Scientist: A site on the UPF0102 protein C0186_00275 mixes greasy side chains with charged lysines. How does a minibinder cover the former without stranding the latter away from water?

The target is: MGRIDLGKDGEKLAVDYLLSRGYKILEKNFRTPIGEIDIIAKHGEYIVIVEVKRRMSENFGNPEIAVNYRKQEKLKKLALFYLSKLGKEYPVRFDVIAIKDKQIEHIENAFY

The starting binder is: KKKKKKKKKGFFFSGDSLREQFDLLADILIELGEEIIKLAKEIKKEDDDDDDGDDDEKRKKLIEELFDWLEDFIDIFEAALIALARRQ

In silico complex, binder last:
């Protein structure tokens, strides 16, 4: 029961990290009929789409942190879905936050 | 609009392939359309005459979702039209 929400704890850590770095959180767990985005944030002029990943200790900076092509395509579609509701153009960035225990690695512009 | 050279990237539509943007938008419309059809079918099944309060509330929620998803579909279609207009 309580041990089931590891993804929720990771997302909270990611949100707290982003806030500490001057990001504004626009959405958490943005759900659509065609998928979900973990965090949508704003930093400077950018809308930042954030994928939060949990990993083992040796995975920082390796291919397992990379977002596979299928997920990249999904996130791009979801970003367009979100943008279609805004009525204004924004530059968009795709980031990954990889978390292991308390250690956070923030990869800006993980893909495009 | 004459914005100077932006060093930024990750912009979905700012000068990237218009064909790639269309492919993504078309995929969104297809996927959302399939979900809309599934939802409409579920609403039709919930319209049996063995009616109690739970069935009415469930059907109302499904209908509200259907309208929300149709609005989403229209928003994405409008985004596609705007993207086309800017192609010139």
């Amino acid at each position: 029961m309580g041990r089931i929400d590891l993804g929720k704890d990771g997302e909270k850590l990611a949100v707290d990290y982003l806030l500490s770095r001057g990001y504004k959180i626009l959405e958490k767990n943005f759900r659509t009929p065609i998928g979900e985005i973990d965090i949508i944030a704003k930093h400077g002029e950018y809308i930042v789409i954030v994928e939060v990943k949990r990993r083992m200790s040796e995975n920082f900076g390796n291919p397992e942190i990379a977002v596979n092509y299928r997920k990249q395509e999904k996130l791009k579609k979801l970003a367009l879905f979100y943008l279609s509701k805004l009525g204004k153009e924004y530059p968009v960035r795709f980031d990954v936050i990889a978390i292991k225990d308390k250690q956070i690695e923030h990869i800006e512009n993980a893909f495009y | 609009k004459k914005k100077k050279k932006k060093k930024k990237k990750g912009f979905f539509f700012s000068g990237d392939s218009l064909r790639e943007q269309f492919d993504l938008l078309a995929d969104i419309l297809i996927e959302l359309g399939e979900e809309i059809i599934k939802l409409a079918k579920e609403i039709k099944k919930e319209d049996d005459d063995d009616d109690d309060g739970d069935d009415d509330e469930k059907r109302k929620k499904l209908i509200e979702e259907l309208f929300d998803w149709l609005e989403d579909f229209i928003d994405i279609f409008e985004a596609a039209l705007i993207a086309l207009a800017r192609r010139q």

Colleague: The design approaches it with two helices and a loop. All structures and binding effects here are computed, not measured, and may be mistaken.

Scientist: What happens with binder aspartate 27 to serine and glutamate 31 to lysine?

Colleague: In helix 1, Asp27 touches target Lys77, while Glu31 salt-bridges that lysine and meets target Ile34. The mutant is far inferior by the score, with no reliable placement. Removing two acids and adding a positive charge near a lysine probably creates repulsion.

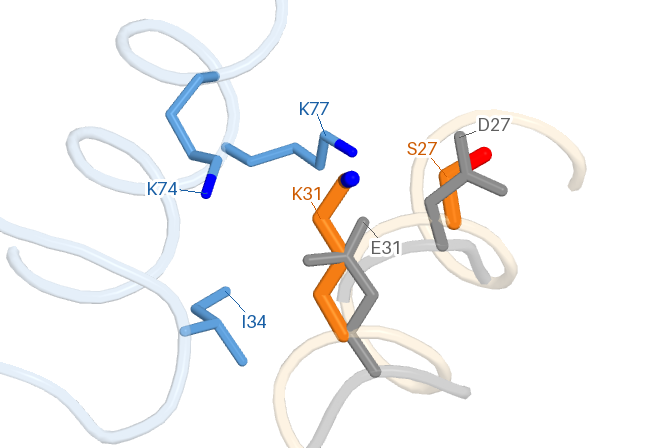
Aspartate 27 to serine and glutamate 31 to lysine are overlaid near target Ile34, Lys74 and Lys77, with old side chains gray, new ones orange and target residues blue. Dashes in these pictures mark polar contacts in a single prediction; the description keeps to bonds found in a majority of the models.

Scientist: And glutamate 31 to alanine alone?

Colleague: This replaces the same partner of target Ile34 and Lys77. The predicted loss is large, and the pose uncertain. Alanine cannot form the salt bridge, suggesting that glutamate's charge or reach matters.

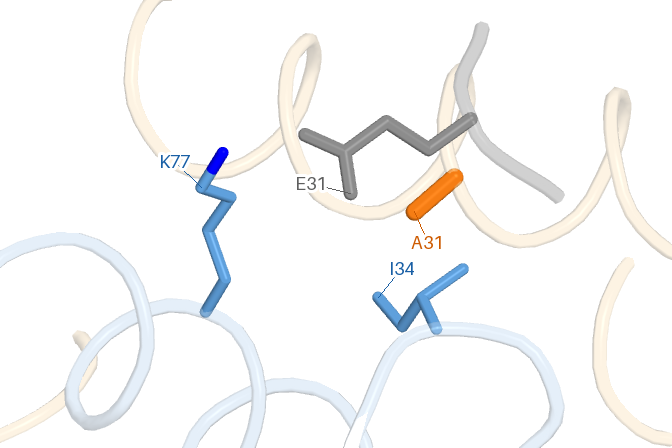
Glutamate 31 to alanine is overlaid beside target Ile34 and Lys77.

Scientist: What about lysine 8 to isoleucine?

Colleague: Lys8 lies in the binder's loop, without a steady target partner. The mutant is far inferior by the score and finds no clear pose. The contacts do not explain why.

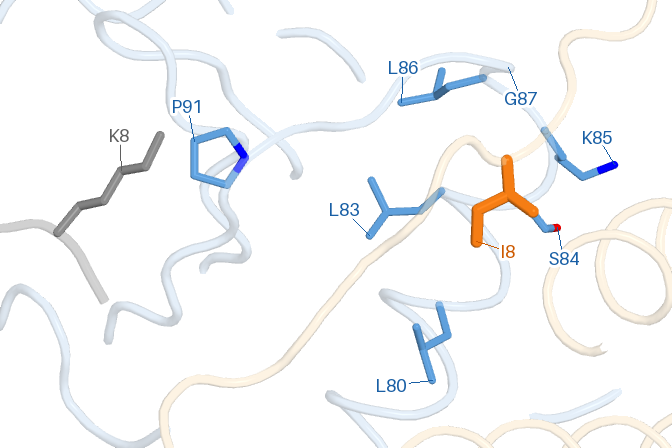
Lysine 8 to isoleucine is overlaid near target Leu83, Ser84 and Lys85.

Scientist: Alanine 79 to leucine?

Colleague: Binder Ala79, in helix 2, rests against target Ser84. This brings a predicted gain and becomes the running best. Leucine keeps that contact and may fill the space better, although binder Asp27 now approaches the like-charged target Glu73.

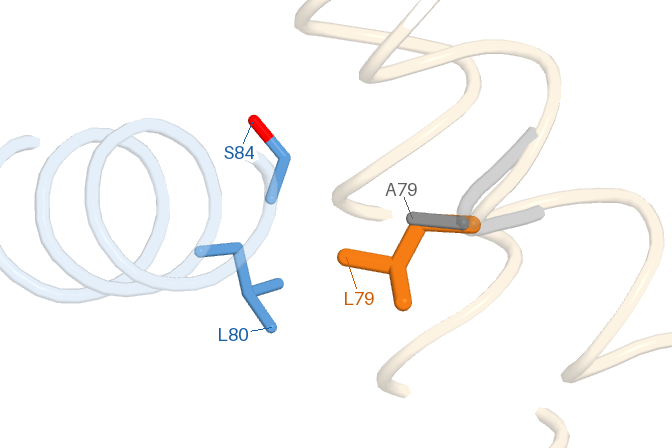
Alanine 79 to leucine is shown with target Leu80 and Ser84.

Scientist: How does leucine 24 to lysine fare?

Colleague: Leu24, in helix 1, lies against target Lys77 and Leu80. A large predicted loss follows, with no dependable pose. A positive charge probably suits neither the greasy leucine nor the neighboring lysine.

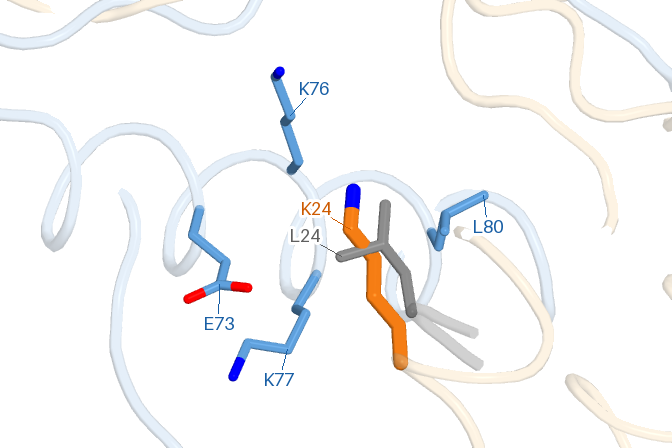
Leucine 24 to lysine is overlaid among target Glu73, Lys76, Lys77 and Leu80.

Scientist: Lysine 4 to tryptophan with phenylalanine 13 to histidine?

Colleague: In the loop, Lys4 has no lasting contact and Phe13 only grazes target Glu89. The pair is far inferior by the score, and its placement is unresolved. Such sparse contacts offer little explanation.

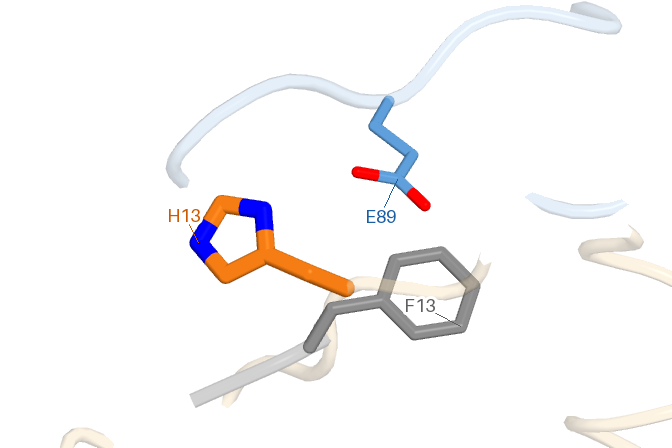
Phenylalanine 13 to histidine appears beside target Glu89.

Scientist: Serine 14 to glutamate with isoleucine 28 to valine?

Colleague: Loop residue Ser14 has no regular partner, while Ile28, in helix 1, touches target Ile34 and Lys77. The mutant is superior by the score, so both substitutions join the running best. Val28 keeps those contacts, Glu14 makes no steady ones, and binder Asp27 settles against Lys77. A smaller side chain may fit better, or extra negative charge may suit this lysine-rich site.

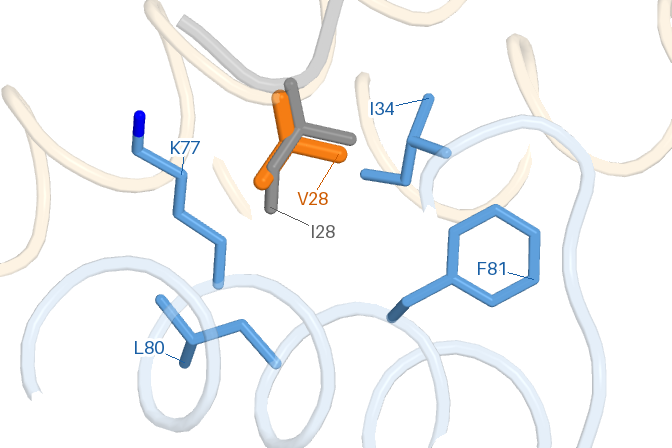
Isoleucine 28 to valine is shown with target Ile34, Lys77, Leu80 and Phe81.

Scientist: What of leucine 32 to phenylalanine and aspartate 75 to asparagine?

Colleague: Leu32, in helix 1, touches target Pro33. Asp75, in helix 2, meets target Ser84 and pairs with Lys85. The prediction is about level, so the running best stays. Phe32 adds target Phe81, while Asn75 keeps Ser84 but loses the salt bridge. These effects may cancel, or both may be small.

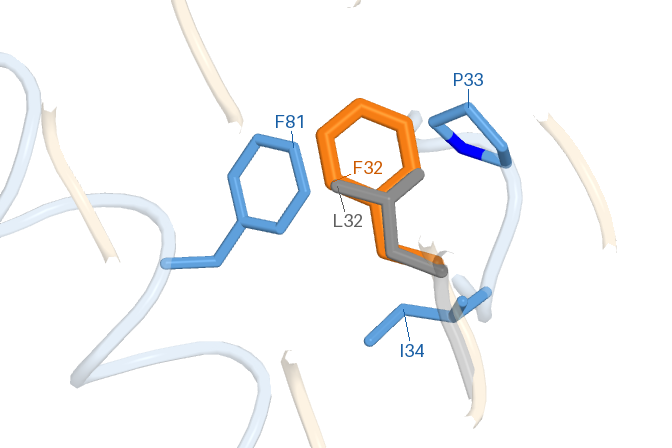
Leucine 32 to phenylalanine appears with target Pro33, Ile34 and Phe81.

Scientist: Aspartate 27 to glutamate?

Colleague: Asp27 sits against target Lys77, close to the target's acidic Glu73. The predicted loss is large. The pose shifts, leaving Glu27 without a steady partner. Binder Phe12 and Arg86 lose target Glu89, and binder Leu24 leaves target Leu80. The longer acid may be awkward in this particular arrangement.

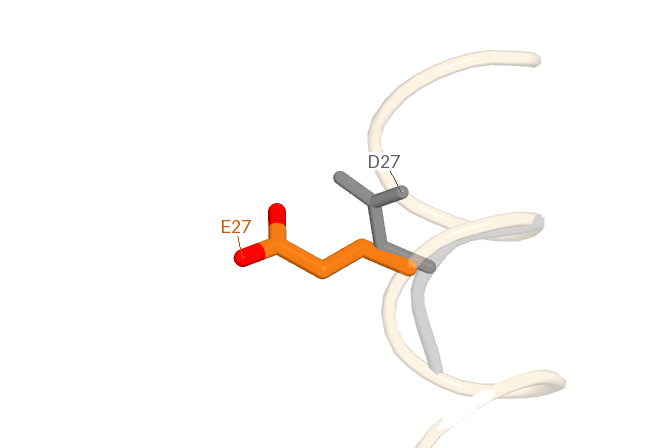
Aspartate 27 to glutamate is shown in an overlay, with no target residue near enough to draw.

Scientist: Phenylalanine 13 to methionine with leucine 25 to asparagine?

Colleague: In the running best, Phe13 now nestles among target Lys76, Ala79, Leu80, Val92 and Phe94. Leu25, in helix 1, also touches Leu80. This mutant is far inferior by the score and has no convincing pose. Losing the ring, adding a polar amide, or both could spoil the hydrophobic packing.

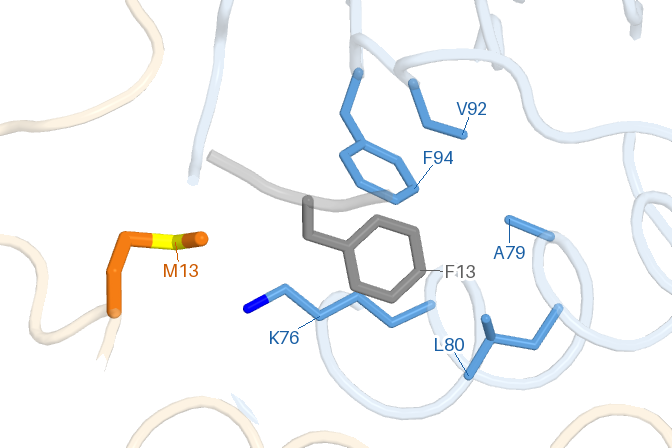
Phenylalanine 13 to methionine is overlaid among target Lys76, Ala79, Leu80, Val92 and Phe94.

Scientist: And leucine 24 to methionine with aspartate 72 to isoleucine?

Colleague: Leu24 contacts target Lys76, Lys77 and Leu80. Asp72, in helix 2, touches target Phe81 and salt-bridges Lys85. The result is a large predicted loss. The binder sits differently, with Met24 on target Pro33 and Ile72 against target Lys74, Lys77 and Leu78. The new greasy surface may encourage a competing arrangement.

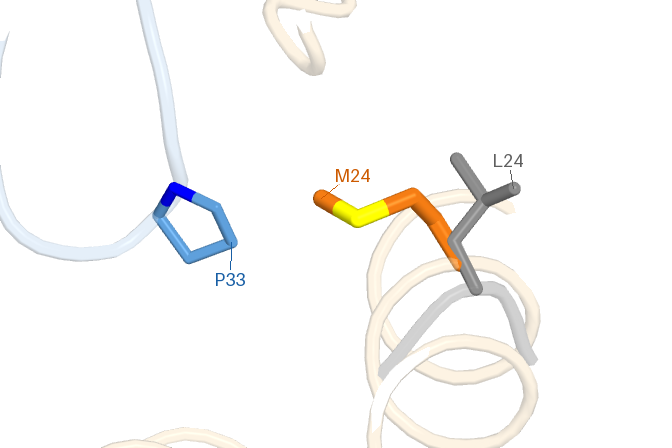
Leucine 24 to methionine appears by target Pro33, with the old binder laid onto the new pose.

Scientist: Lysine 8 to tyrosine with aspartate 72 to asparagine?

Colleague: Lys8 has no stable partner, and Asp72 meets target Phe81 and Lys85. By the score this is far inferior, with no settled placement. Neutralizing the acid could contribute, but replacing Lys8 alone with isoleucine is also costly, so the cause is unclear.

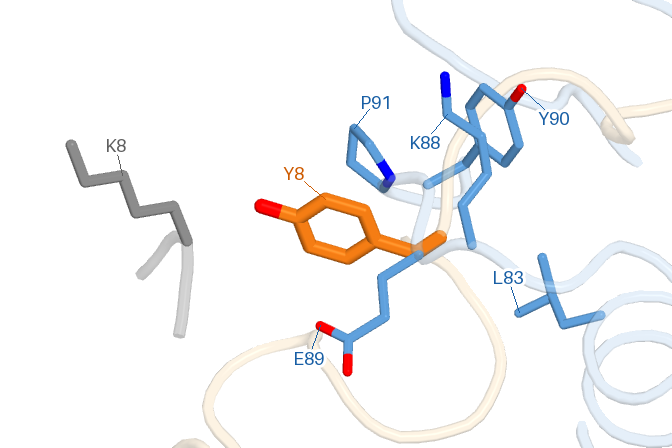
Lysine 8 to tyrosine is overlaid near target Lys88, Glu89 and Tyr90.

Scientist: Phenylalanine 12 to tyrosine?

Colleague: Loop residue Phe12 touches target Leu80, Leu83 and Glu89, and its backbone hydrogen-bonds to that of target Val92. The substitution gives a large predicted loss and an uncertain pose. Tyrosine adds only a hydroxyl, which may lack room or a hydrogen-bond partner here.

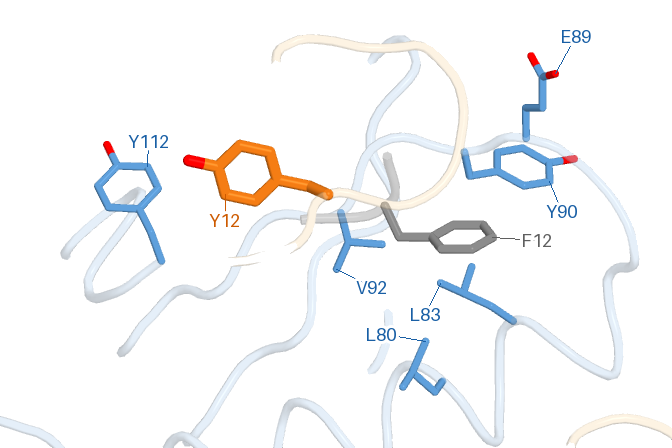
Phenylalanine 12 to tyrosine is shown with target Leu80, Leu83, Glu89 and Val92.

Scientist: Aspartate 16 to glutamine with aspartate 75 to asparagine?

Colleague: The loop's Asp16 salt-bridges target Lys76, while Asp75 meets target Ser84 and Lys85. The score is essentially unchanged, and neither substitution is kept. Both salt bridges disappear, along with some packing elsewhere. However, binder Phe13 gains target Leu83, and binder Val28 and Leu32 reach target Phe81, perhaps compensating.

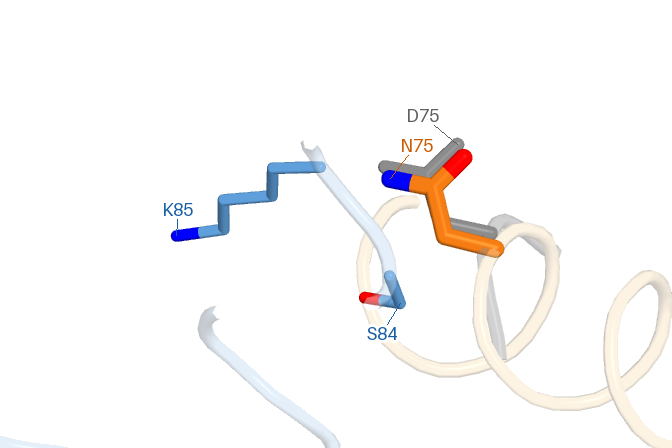
Aspartate 75 to asparagine appears beside target Ser84 and Lys85.

Scientist: Phenylalanine 12 to leucine with glutamate 14 to alanine?

Colleague: Phe12 engages target Leu80, Leu83, Glu89 and Val92, whereas Glu14 has no steady contact. The mutant is far inferior by the score and cannot be placed reliably. Together with the tyrosine result, this suggests a preference for a plain aromatic ring, though the lost charge may also matter.

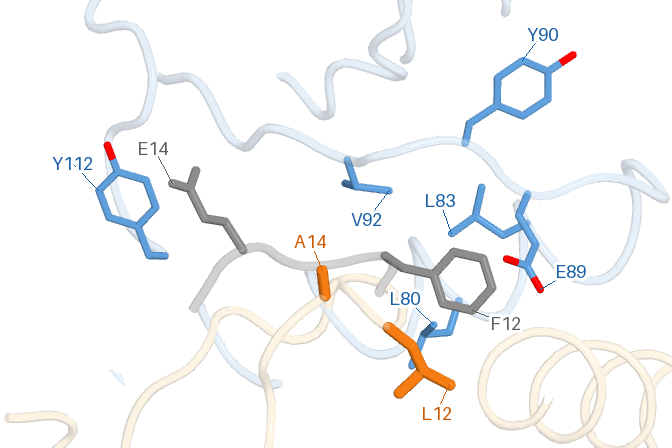
Phenylalanine 12 to leucine and glutamate 14 to alanine are overlaid near target Leu80, Leu83, Glu89 and Val92.

Scientist: Isoleucine 76 to phenylalanine?

Colleague: Ile76, in helix 2, leans on target Phe81. There is a large predicted loss, and no clear pose emerges. The bulkier ring probably crowds either the target or the binder's own helices.

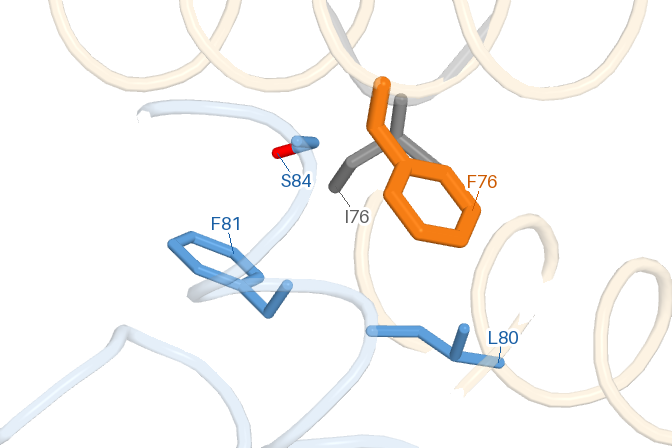
Isoleucine 76 to phenylalanine is overlaid by target Leu80, Phe81 and Ser84.

Scientist: Aspartate 68 to glutamine with aspartate 75 to asparagine?

Colleague: Both sit in helix 2, Asp68 without a regular partner and Asp75 against target Ser84 and Lys85. This pair is superior by the score and becomes the running best. Gln68 makes no steady contact, and Asn75 keeps only Ser84. Binder Phe12 gains packing with target Val92, Phe13 reaches target Leu83, and Asp27 salt-bridges target Lys77, while some contacts with target Leu80 and Ile34 lapse. Since the other Asn75 mutants come out level, Gln68 or the combination may help indirectly.

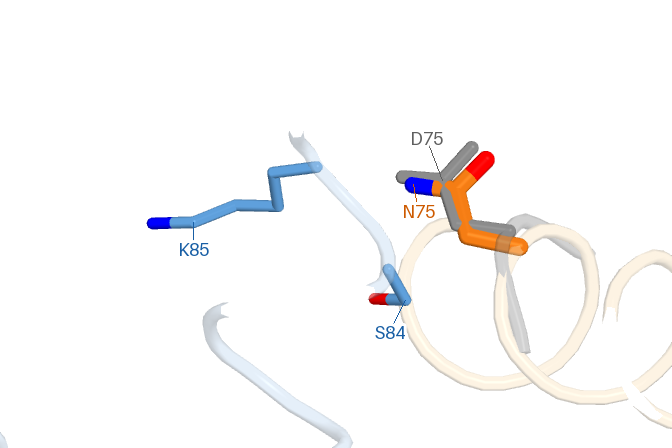
Aspartate 75 to asparagine is shown with target Ser84 and Lys85.

Scientist: Aspartate 27 to glutamate with leucine 62 to lysine?

Colleague: Asp27 now salt-bridges target Lys77, and Leu62, in helix 2, has no lasting target contact. The prediction is about even, so the running best stands. Glu27 keeps the bridge despite nearing target Glu73, and Lys62 finds no steady partner. Tolerance for the longer acid apparently depends on the surrounding sequence and pose.

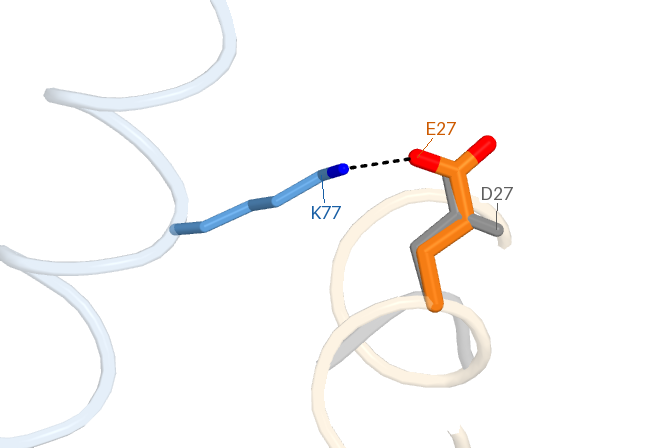
Aspartate 27 to glutamate appears beside target Lys77.

Scientist: Which design is best overall?

Colleague: It combines serine 14 to glutamate, isoleucine 28 to valine, aspartate 68 to glutamine, aspartate 75 to asparagine and alanine 79 to leucine. It is far superior to the start by the score, with a confidently predicted interface.

Its sequence is: KKKKKKKKKGFFFEGDSLREQFDLLADVLIELGEEIIKLAKEIKKEDDDDDDGDDDEKRKKLIEELFQWLEDFINIFELALIALARRQ

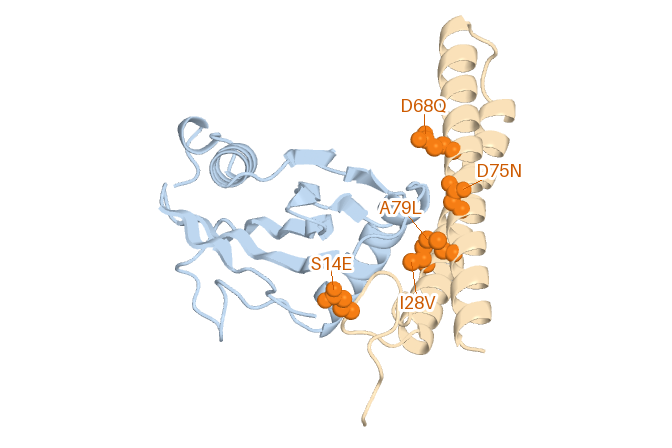
The whole final complex shows the target in pale blue and the binder in pale orange, with side chains changed from the start as orange spheres.

Scientist: So what does this target want from a binder?

Colleague: The predictions favor phenylalanines at binder positions 12 and 13, covering the patch around target Leu83, Val92 and Phe94, with a backbone hydrogen bond to Val92. They favor aliphatic side chains at binder positions 24, 25, 28, 32 and 76 across target Pro33, Lys77, Leu80 and Phe81, and leucine over alanine at 79, against target Ser84.

Acids answer the lysines: binder Glu31 pairs with target Lys74 and Lys77, supported by binder Asp27. The salt bridges from binder positions 16 and 75 look dispensable.

The predictions argue against lysine at binder position 24, alanine at 31, tyrosine at 12 and phenylalanine at 76. Replacing binder Lys8 or Asp72, or lengthening Asp27, also calls for caution, though the reasons are less certain.